The starting design is an 84-residue helical minibinder set against the F subunit of a bacterial vacuolar H+-transporting two-sector ATPase. Every structure and binding effect described here is computed rather than measured.

Target sequence: MRTIVIADEDTVLGFSLAGVQGVIVSTQEEIRTAFERATRRDDVGIVVLTERIAQHIREAVDNWVIGGGRPLIVEIPDHQGPMADRRTPHEFVKSAIGVKF

Starting binder sequence: MSLKEKVKEYIEKILNAKSPEEKLKLFKEGVEEVKNADVPKKEKIFKYLELAAVLFAMYIEVDKLKEEWFQLGVEFLRIIEKLL

The predicted pose of the binder on its target:
């Protein structure tokens, strides 16, 4: 099984240097297409999304997670932008993974 | 106490710990708790994912991602991949 990252260029490049394949996206259509392709592949076990990318397709991500199937979705904090826009670690964990599973 | 409750406690302890060394120690203890639990593999995988998100959440506490925490997060995702 593989991990695929769907994120901004800087995030995807960072994961690529660590040997994790990714798809660089920016528009909502690109994000949706990449997510649909990744979830249809039977060799993808984990899809990693930055929280801002996931927000563009919020309903699709939430519906997929509720289904409880593979691939598993991992949301990670954005490392870009002002710190004032970022959620606290407790807020991020609660909203992204901790209480949903 | 259930595995769900134990993992939630580890996550809270990790988030509240004051030093990177203590956070890492608690993370390793949480992983070991999941590994040794008498629960289905699917439940272990979901608890590992919750712990992985904590590693990436450390990202929020600094202005930029620290290389060591990022690499640890990636290595942990590869462990989860092998379980799938």
């Amino acid at each position: 099984m593989r991990t695929i990252v769907i994120a901004d260029e800087d995030t995807v490049l960072g994961f690529s240097l660590a040997g994790v394949q990714g798809v660089i996206v920016s528009t909502q259509e690109e994000i949706r297409t990449a997510f649909e392709r990744a979830t249809r592949r039977d060799d993808v076990g984990i899809v990693v999304l930055t929280e801002r990318i996931a927000q563009h397709i919020r309903e699709a991500v939430d519906n997929w997670v509720i289904g409880g199937g593979r691939p598993l979705i991992v949301e990670i904090p954005d490392h870009q932008g002002p710190m004032a826009d970022r959620r606290t670690p407790h807020e991020f964990v609660k909203s992204a993974i901790g209480v949903k599973f | 106490m259930s595995l769900k409750e134990k993992v939630k406690e580890y996550i809270e302890k990790i988030l509240n710990a004051k030093s990177p060394e203590e956070k890492l120690k608690l993370f390793k203890e949480g992983v070991e708790e999941v590994k040794n639990a008498d629960v289905p593999k699917k439940e272990k995988i979901f608890k590992y994912l919750e712990l992985a998100a904590v590693l990436f959440a450390m990202y929020i506490e600094v202005d930029k991602l620290k290389e060591e925490w990022f690499q640890l997060g990636v290595e942990f995702l590869r462990i989860i991949e092998k379980l799938l």

The binder meets the target mainly through its third and fourth helices. Helix 3 runs across a largely hydrophobic surface that includes target Leu72, Ile76, Phe92 and Ile97. Helix 4 covers target Gly14, Phe15 and Ala18, with hydrogen bonds from binder Arg78 to the backbone of target Ala18 and Gly19, and from binder Glu81 to target Thr3. Each candidate is built on and compared with the template, meaning the best design so far.

The first candidate has isoleucine in place of Ala53, a helix 3 residue that touches target Ile97. Carrying this change, the binder is predicted to bind about as well as the template, which stays as it is. Ile53 reaches target Ala96 as well as Ile97, but the added hydrophobic contact brings no evident benefit.

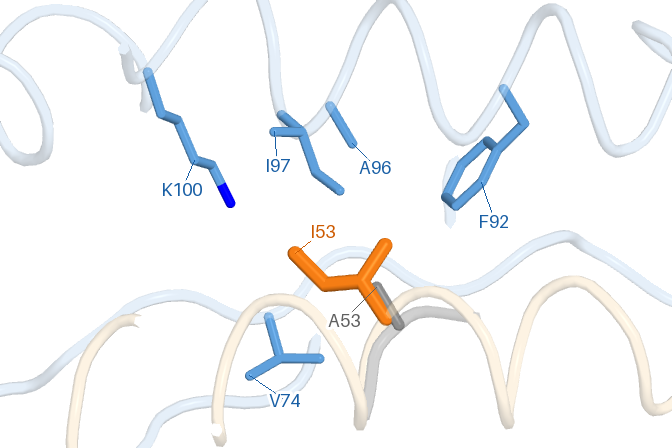
Isoleucine in place of binder Ala53 near target Ala96 and Ile97, with the old side chain gray, the new one orange and target residues blue. Dashes in these pictures mark polar contacts in a single prediction; the description keeps to bonds found in a majority of the models.

One turn back along helix 3, the next candidate has lysine in place of Leu49, which rests on target Leu72. Were the binder to take on this lysine, the expected result would be no real change in binding, so the template is retained. Lys49 still lies against Leu72 and adds a hydrogen bond to the backbone of target Ile73. The cost of drawing a charged group out of water may offset that bond.

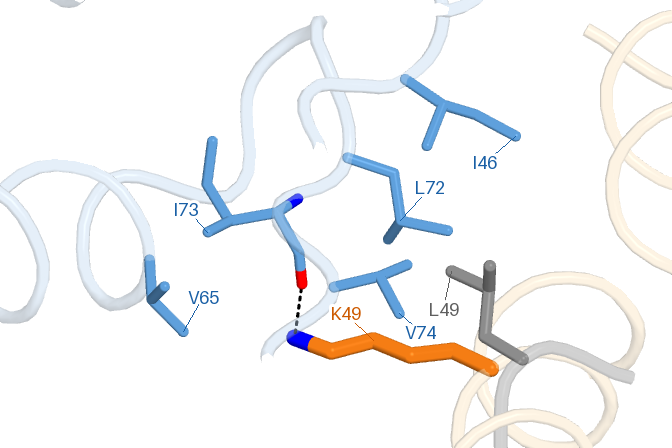
Lysine in place of binder Leu49, with target Leu72, Ile73 and Val74.

In helix 1, glutamate goes in place of Leu15, which contacts target Pro89 and His90. Upon this change, the complex is predicted to form less readily, and leucine stays. The candidate cannot be placed on the target with confidence, so its contacts are unknown. A carboxylate is plausibly a poor substitute for a nonpolar group against a proline ring.

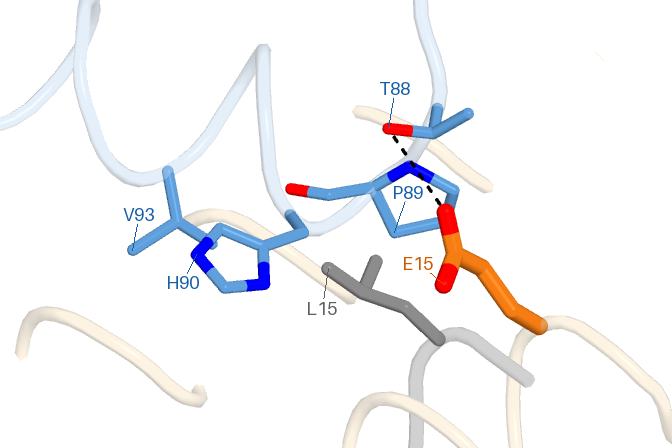
Glutamate in place of binder Leu15, with target Pro89, His90 and Val93.

Threonine in place of Phe76 alters a helix 4 position with no steady hold on the target. The change is computed to be neutral for binding, leaving the template as it is. Thr76 makes no lasting contact either. Gains and losses elsewhere may cancel: binder Ile60 reaches target His79, for example, while binder Arg78 loses its hydrogen bond to target Ala18.

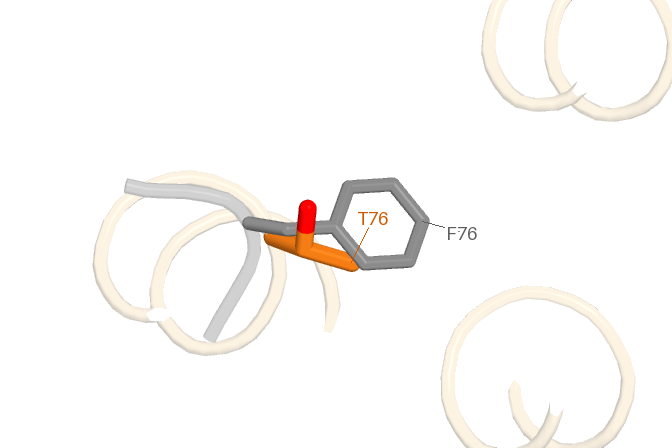
Threonine in place of binder Phe76, with no target residue close enough to draw.

Also in helix 4, alanine goes in place of Phe70, whose ring lies on target Gly14 and Phe15. With alanine here, the predicted affinity falls, and phenylalanine stays. No reliable bound arrangement emerges. Glycine leaves the surface of a helix exposed, and a methyl group is probably too small to cover it as a ring does.

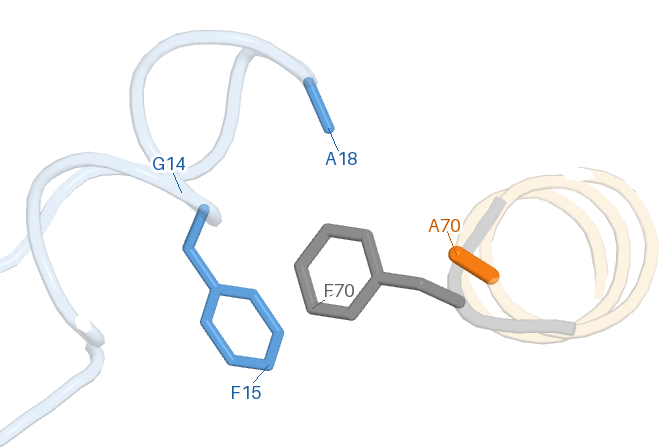
Alanine in place of binder Phe70, laid onto the template's pose beside target Gly14, Phe15 and Ala18.

The next candidate combines lysine in place of Leu49 with isoleucine in place of Ala53, where the old residues touch target Leu72 and Ile97, respectively. Carrying both, it is predicted to bind more strongly, and it becomes the template. Lys49 keeps the Leu72 contact, though without the backbone hydrogen bond, and Ile53 spans target Val74 and Ile97. Binder Lys8 and Ile11 also meet target Phe101. Neither change helps alone, so the gain belongs to the pair, perhaps because these neighbors on one helix face settle differently together.

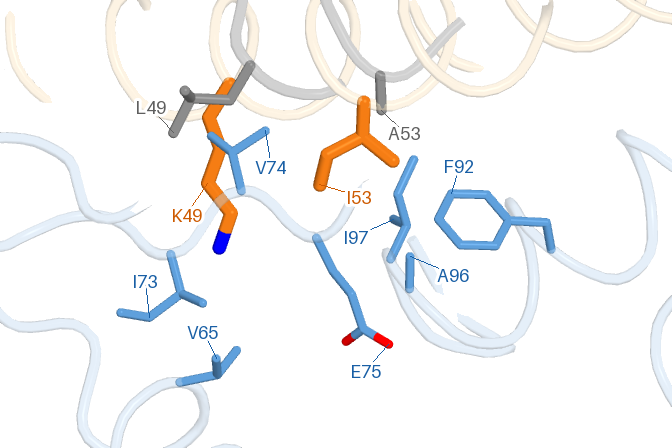
Lysine in place of binder Leu49 and isoleucine in place of binder Ala53, with target Ile73, Val74 and Ile97.

Farther along helix 3 come proline in place of Ala57 and leucine in place of Ile60. The old residues sit against target Phe92 and Pro77, respectively. Were the binder to take on both, the predicted result would be a large loss of binding, so neither is kept. The model offers no trustworthy placement. Proline is the natural suspect, since it lacks the backbone NH that a helix uses for hydrogen bonding, but this candidate does not separate the two changes.

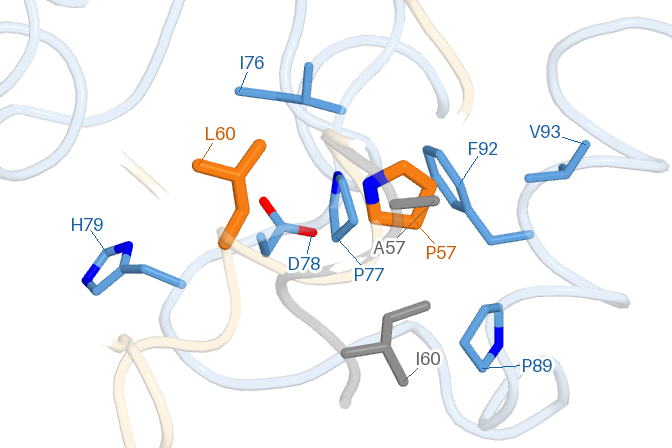
Proline in place of binder Ala57 and leucine in place of binder Ile60, laid onto the template's pose near target Pro77, Pro89 and Phe92.

Alanine in place of Ile60 shortens the binder side chain that meets target Pro77. Upon this change, the modelled complex forms about as readily, and the template keeps isoleucine. Ala60 has no persistent partner on the target, which suggests that this contact contributes little.

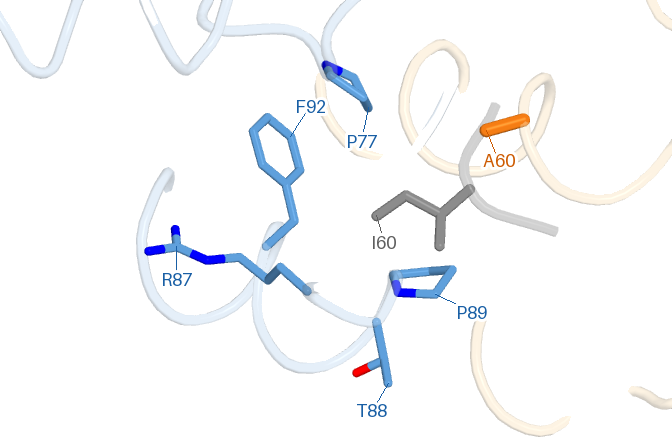
Alanine in place of binder Ile60, with target Pro77, Pro89 and Phe92.

Near the beginning of helix 3, methionine goes in place of Ile45, a neighbor of target Leu72. The change is predicted to be unfavorable for binding and is dropped. Met45 still touches Leu72, while binder Leu84 loses it and binder Lys49 gains a hydrogen bond to the backbone of target Ile73. These contacts do not clearly explain the loss, though a flexible methionine may cost more to hold still.

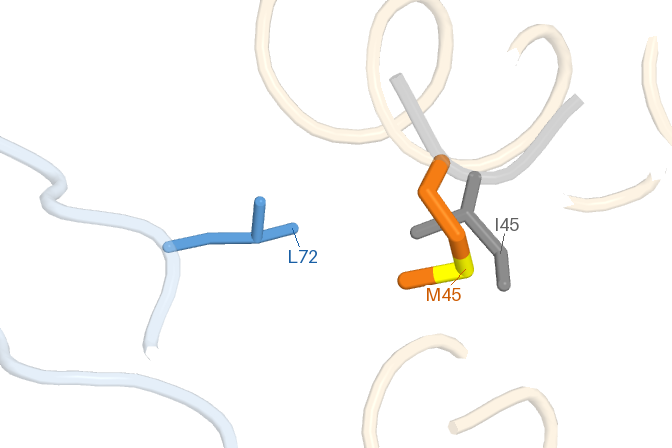
Methionine in place of binder Ile45, with target Leu72.

Threonine in place of Phe76 is now tested on the template containing Lys49 and Ile53, where the ring again has no steady target contact. With this change, the computed affinity rises, and the candidate becomes the template. Thr76 stays out of contact, but binder Lys49 bonds to the backbone of target Ile73, and binder Ala57 and Ile60 reach target Pro77 and His79. The effect is probably indirect and dependent on context, since the same change is neutral in the starting design.

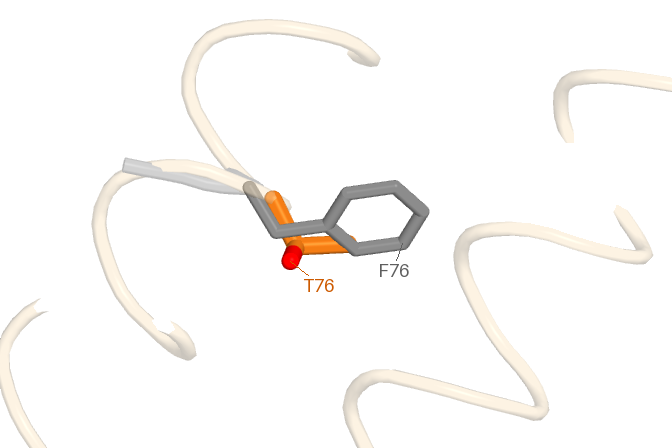
Threonine in place of binder Phe76, with no target residue near enough to show.

Tyrosine in place of Leu65 changes a binder loop residue that does not consistently touch the target. Carrying tyrosine, the binder is expected to be no different from the template, so leucine remains. The ring finds no steady partner either, which probably accounts for the indifference.

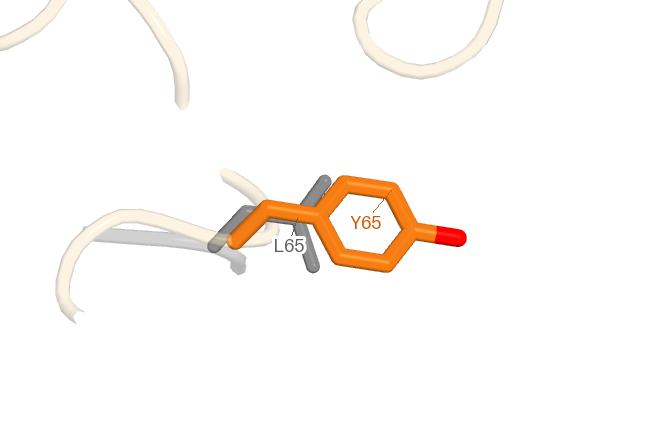
Tyrosine in place of binder Leu65, with no target residue close enough to draw.

Back in helix 1, methionine goes in place of Glu12, which lies against target Phe101. Were the binder to take on methionine, predicted binding would be essentially unchanged, and the change is set aside. Met12 meets the same ring, so this contact appears not to depend on charge.

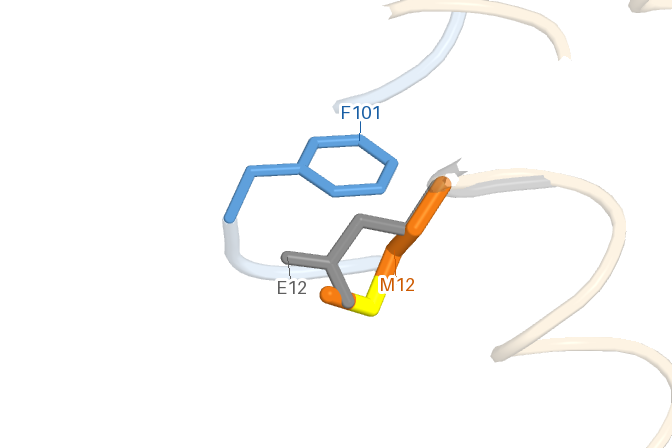
Methionine in place of binder Glu12, with target Phe101.

Phenylalanine in place of Lys49 replaces a binder side chain that rests on target Leu72 and hydrogen-bonds to the backbone of target Ile73. Upon this change, the complex is predicted to form far less readily, and lysine stays. Phe49 touches target Leu72, Ile73 and Val74 but cannot supply the hydrogen bond. Leucine also lacks that bond and matches lysine in the starting design, so the bulk and rigidity of the ring probably matter too. Touching more of the target need not mean fitting it better.

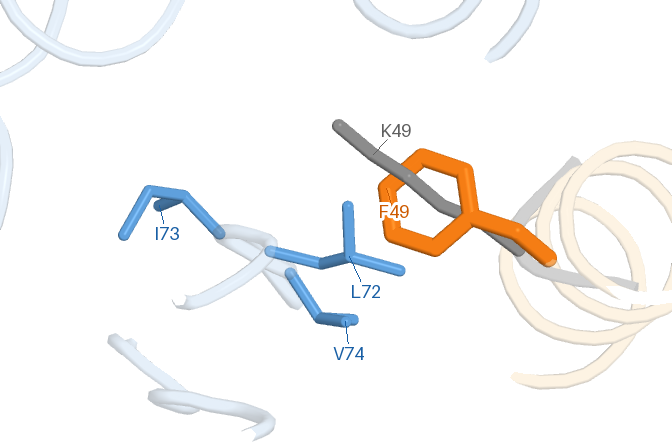
Phenylalanine in place of binder Lys49, with target Leu72, Ile73 and Val74.

In helix 2, alanine goes in place of Pro20, which has no stable contact with the target. The change is modelled as neutral for binding and is not carried forward. Ala20 is likewise off the interface, where either residue seems acceptable.

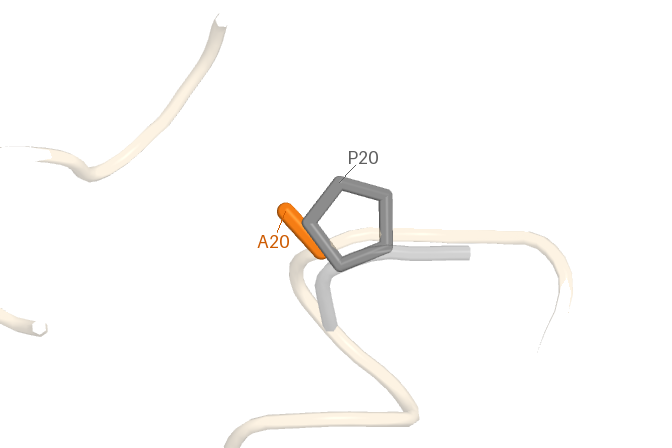
Alanine in place of binder Pro20, with no target residue near enough to show.

In helix 3, alanine goes in place of Leu55, which also has no stable contact with the target. With this change, the predicted affinity rises sharply, and the candidate becomes the template. Ala55 does not engage the target, but binder Lys49 gains target Val74 and binder Ile53 gains target Ala96, while other contacts lapse, including that of binder Met58 with target Pro89. The smaller side chain may let helix 3 seat itself better, although the contacts alone do not explain so large a gain.

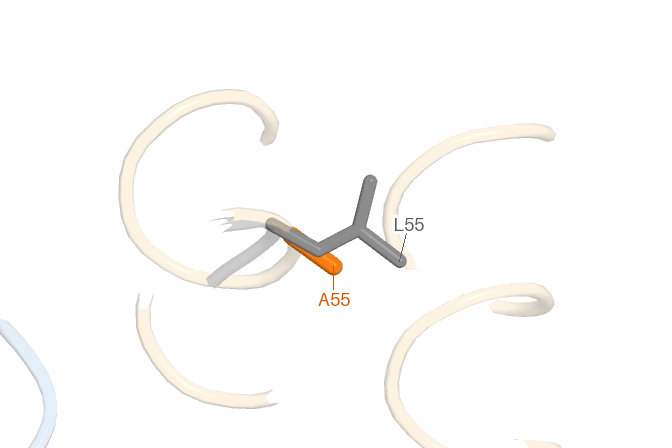
Alanine in place of binder Leu55, with no target residue close enough to draw.

Leucine in place of Phe46 trims a helix 3 residue that now leans on target Leu72. Carrying leucine, the binder is predicted to match the template, which keeps phenylalanine. Leu46 only grazes Leu72, suggesting that close packing from this position is dispensable.

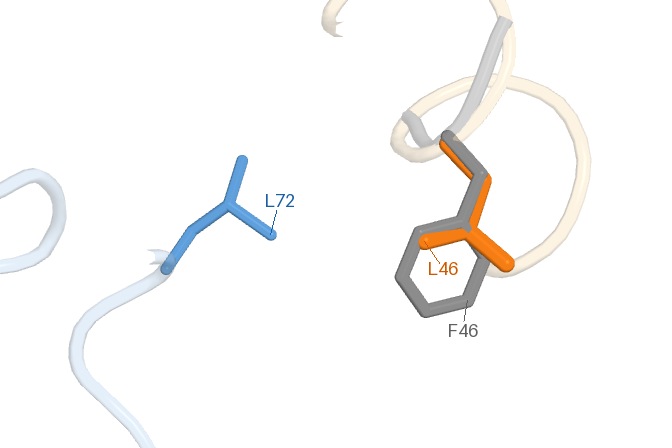
Leucine in place of binder Phe46, with target Leu72.

Lysine in place of Phe70 replaces the binder ring that now covers target Gly14, Phe15 and Ala18. Were the binder to take on this lysine, the expected result would be a loss of binding, so it is rejected. Lys70 touches Gly14 and hydrogen-bonds to its backbone, but gives up Phe15 and Ala18. Taken with the alanine result, this suggests that the patch needs broad nonpolar cover, for which a hydrogen bond does not compensate.

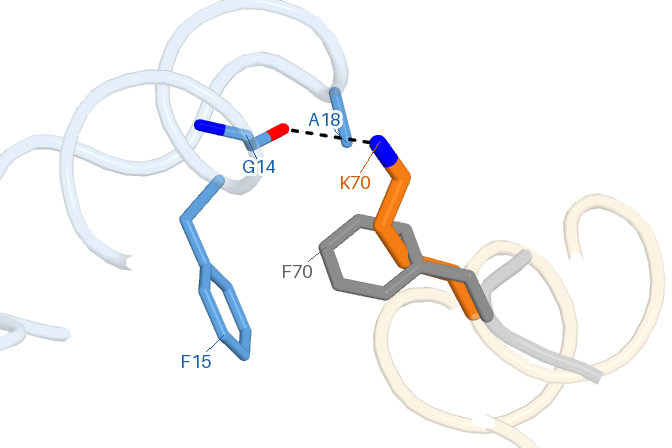
Lysine in place of binder Phe70, with target Gly14, Phe15 and Ala18.

Another helix 3 candidate has glutamate in place of Phe46 and alanine in place of Val54, where the old residues contact target Leu72 and Val93, respectively. Upon both changes, the modelled complex forms about as readily, and the template stands. Glu46 has no steady contact, and Ala54 merely brushes target Val93 and Ile97. A new salt bridge between binder Glu12 and target Lys94, along with binder Ala57 reaching Val93, may make up for the lost packing.

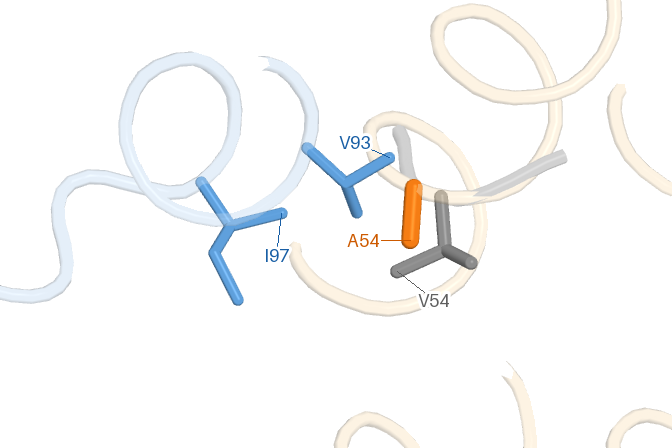
Alanine in place of binder Val54, with target Val93 and Ile97.

The best design overall carries lysine in place of Leu49, isoleucine in place of Ala53, alanine in place of Leu55 and threonine in place of Phe76. It is predicted to bind far better than the starting design, and its interface is modelled with confidence.

Final binder sequence: MSLKEKVKEYIEKILNAKSPEEKLKLFKEGVEEVKNADVPKKEKIFKYKELAIVAFAMYIEVDKLKEEWFQLGVETLRIIEKLL

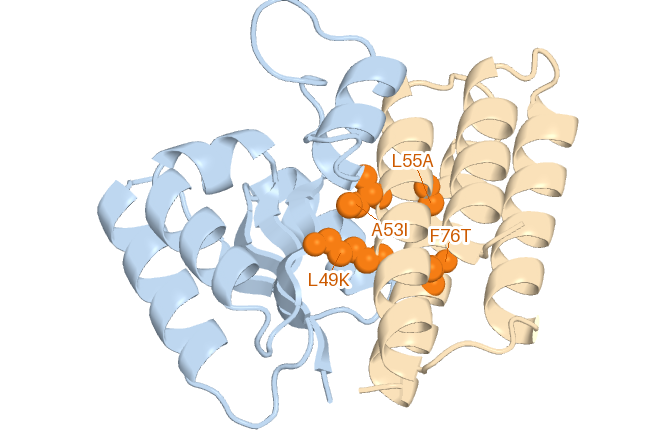
The whole final complex, with the target pale blue, the binder pale orange and the side chains that differ from the start as orange spheres.

For this target, the predictions favor a mostly hydrophobic face on binder helices 3 and 4, supported by hydrogen bonds to the target's backbone. Binder position 70 does best with an aromatic ring over target Gly14, Phe15 and Ala18, and position 15 with a nonpolar leucine beside target His90 and Val93. Binder positions 49 and 53 work as a pair: a slender lysine lies along target Leu72 and bonds to the backbone of Ile73, while isoleucine fills the space by target Val74, Phe92 and Ala96. Binder Phe56, Val74, Leu77 and Ile80 add packing, and binder Arg78 and Glu81 add hydrogen bonds, though no candidate tests them. Away from direct contact, smaller residues at binder positions 55 and 76 are favored with that pair present.

The predictions tolerate smaller side chains at binder positions 46 and 60. They argue against glutamate at 15, methionine at 45, phenylalanine at 49, alanine or lysine at 70, and the combination of proline at 57 with leucine at 60.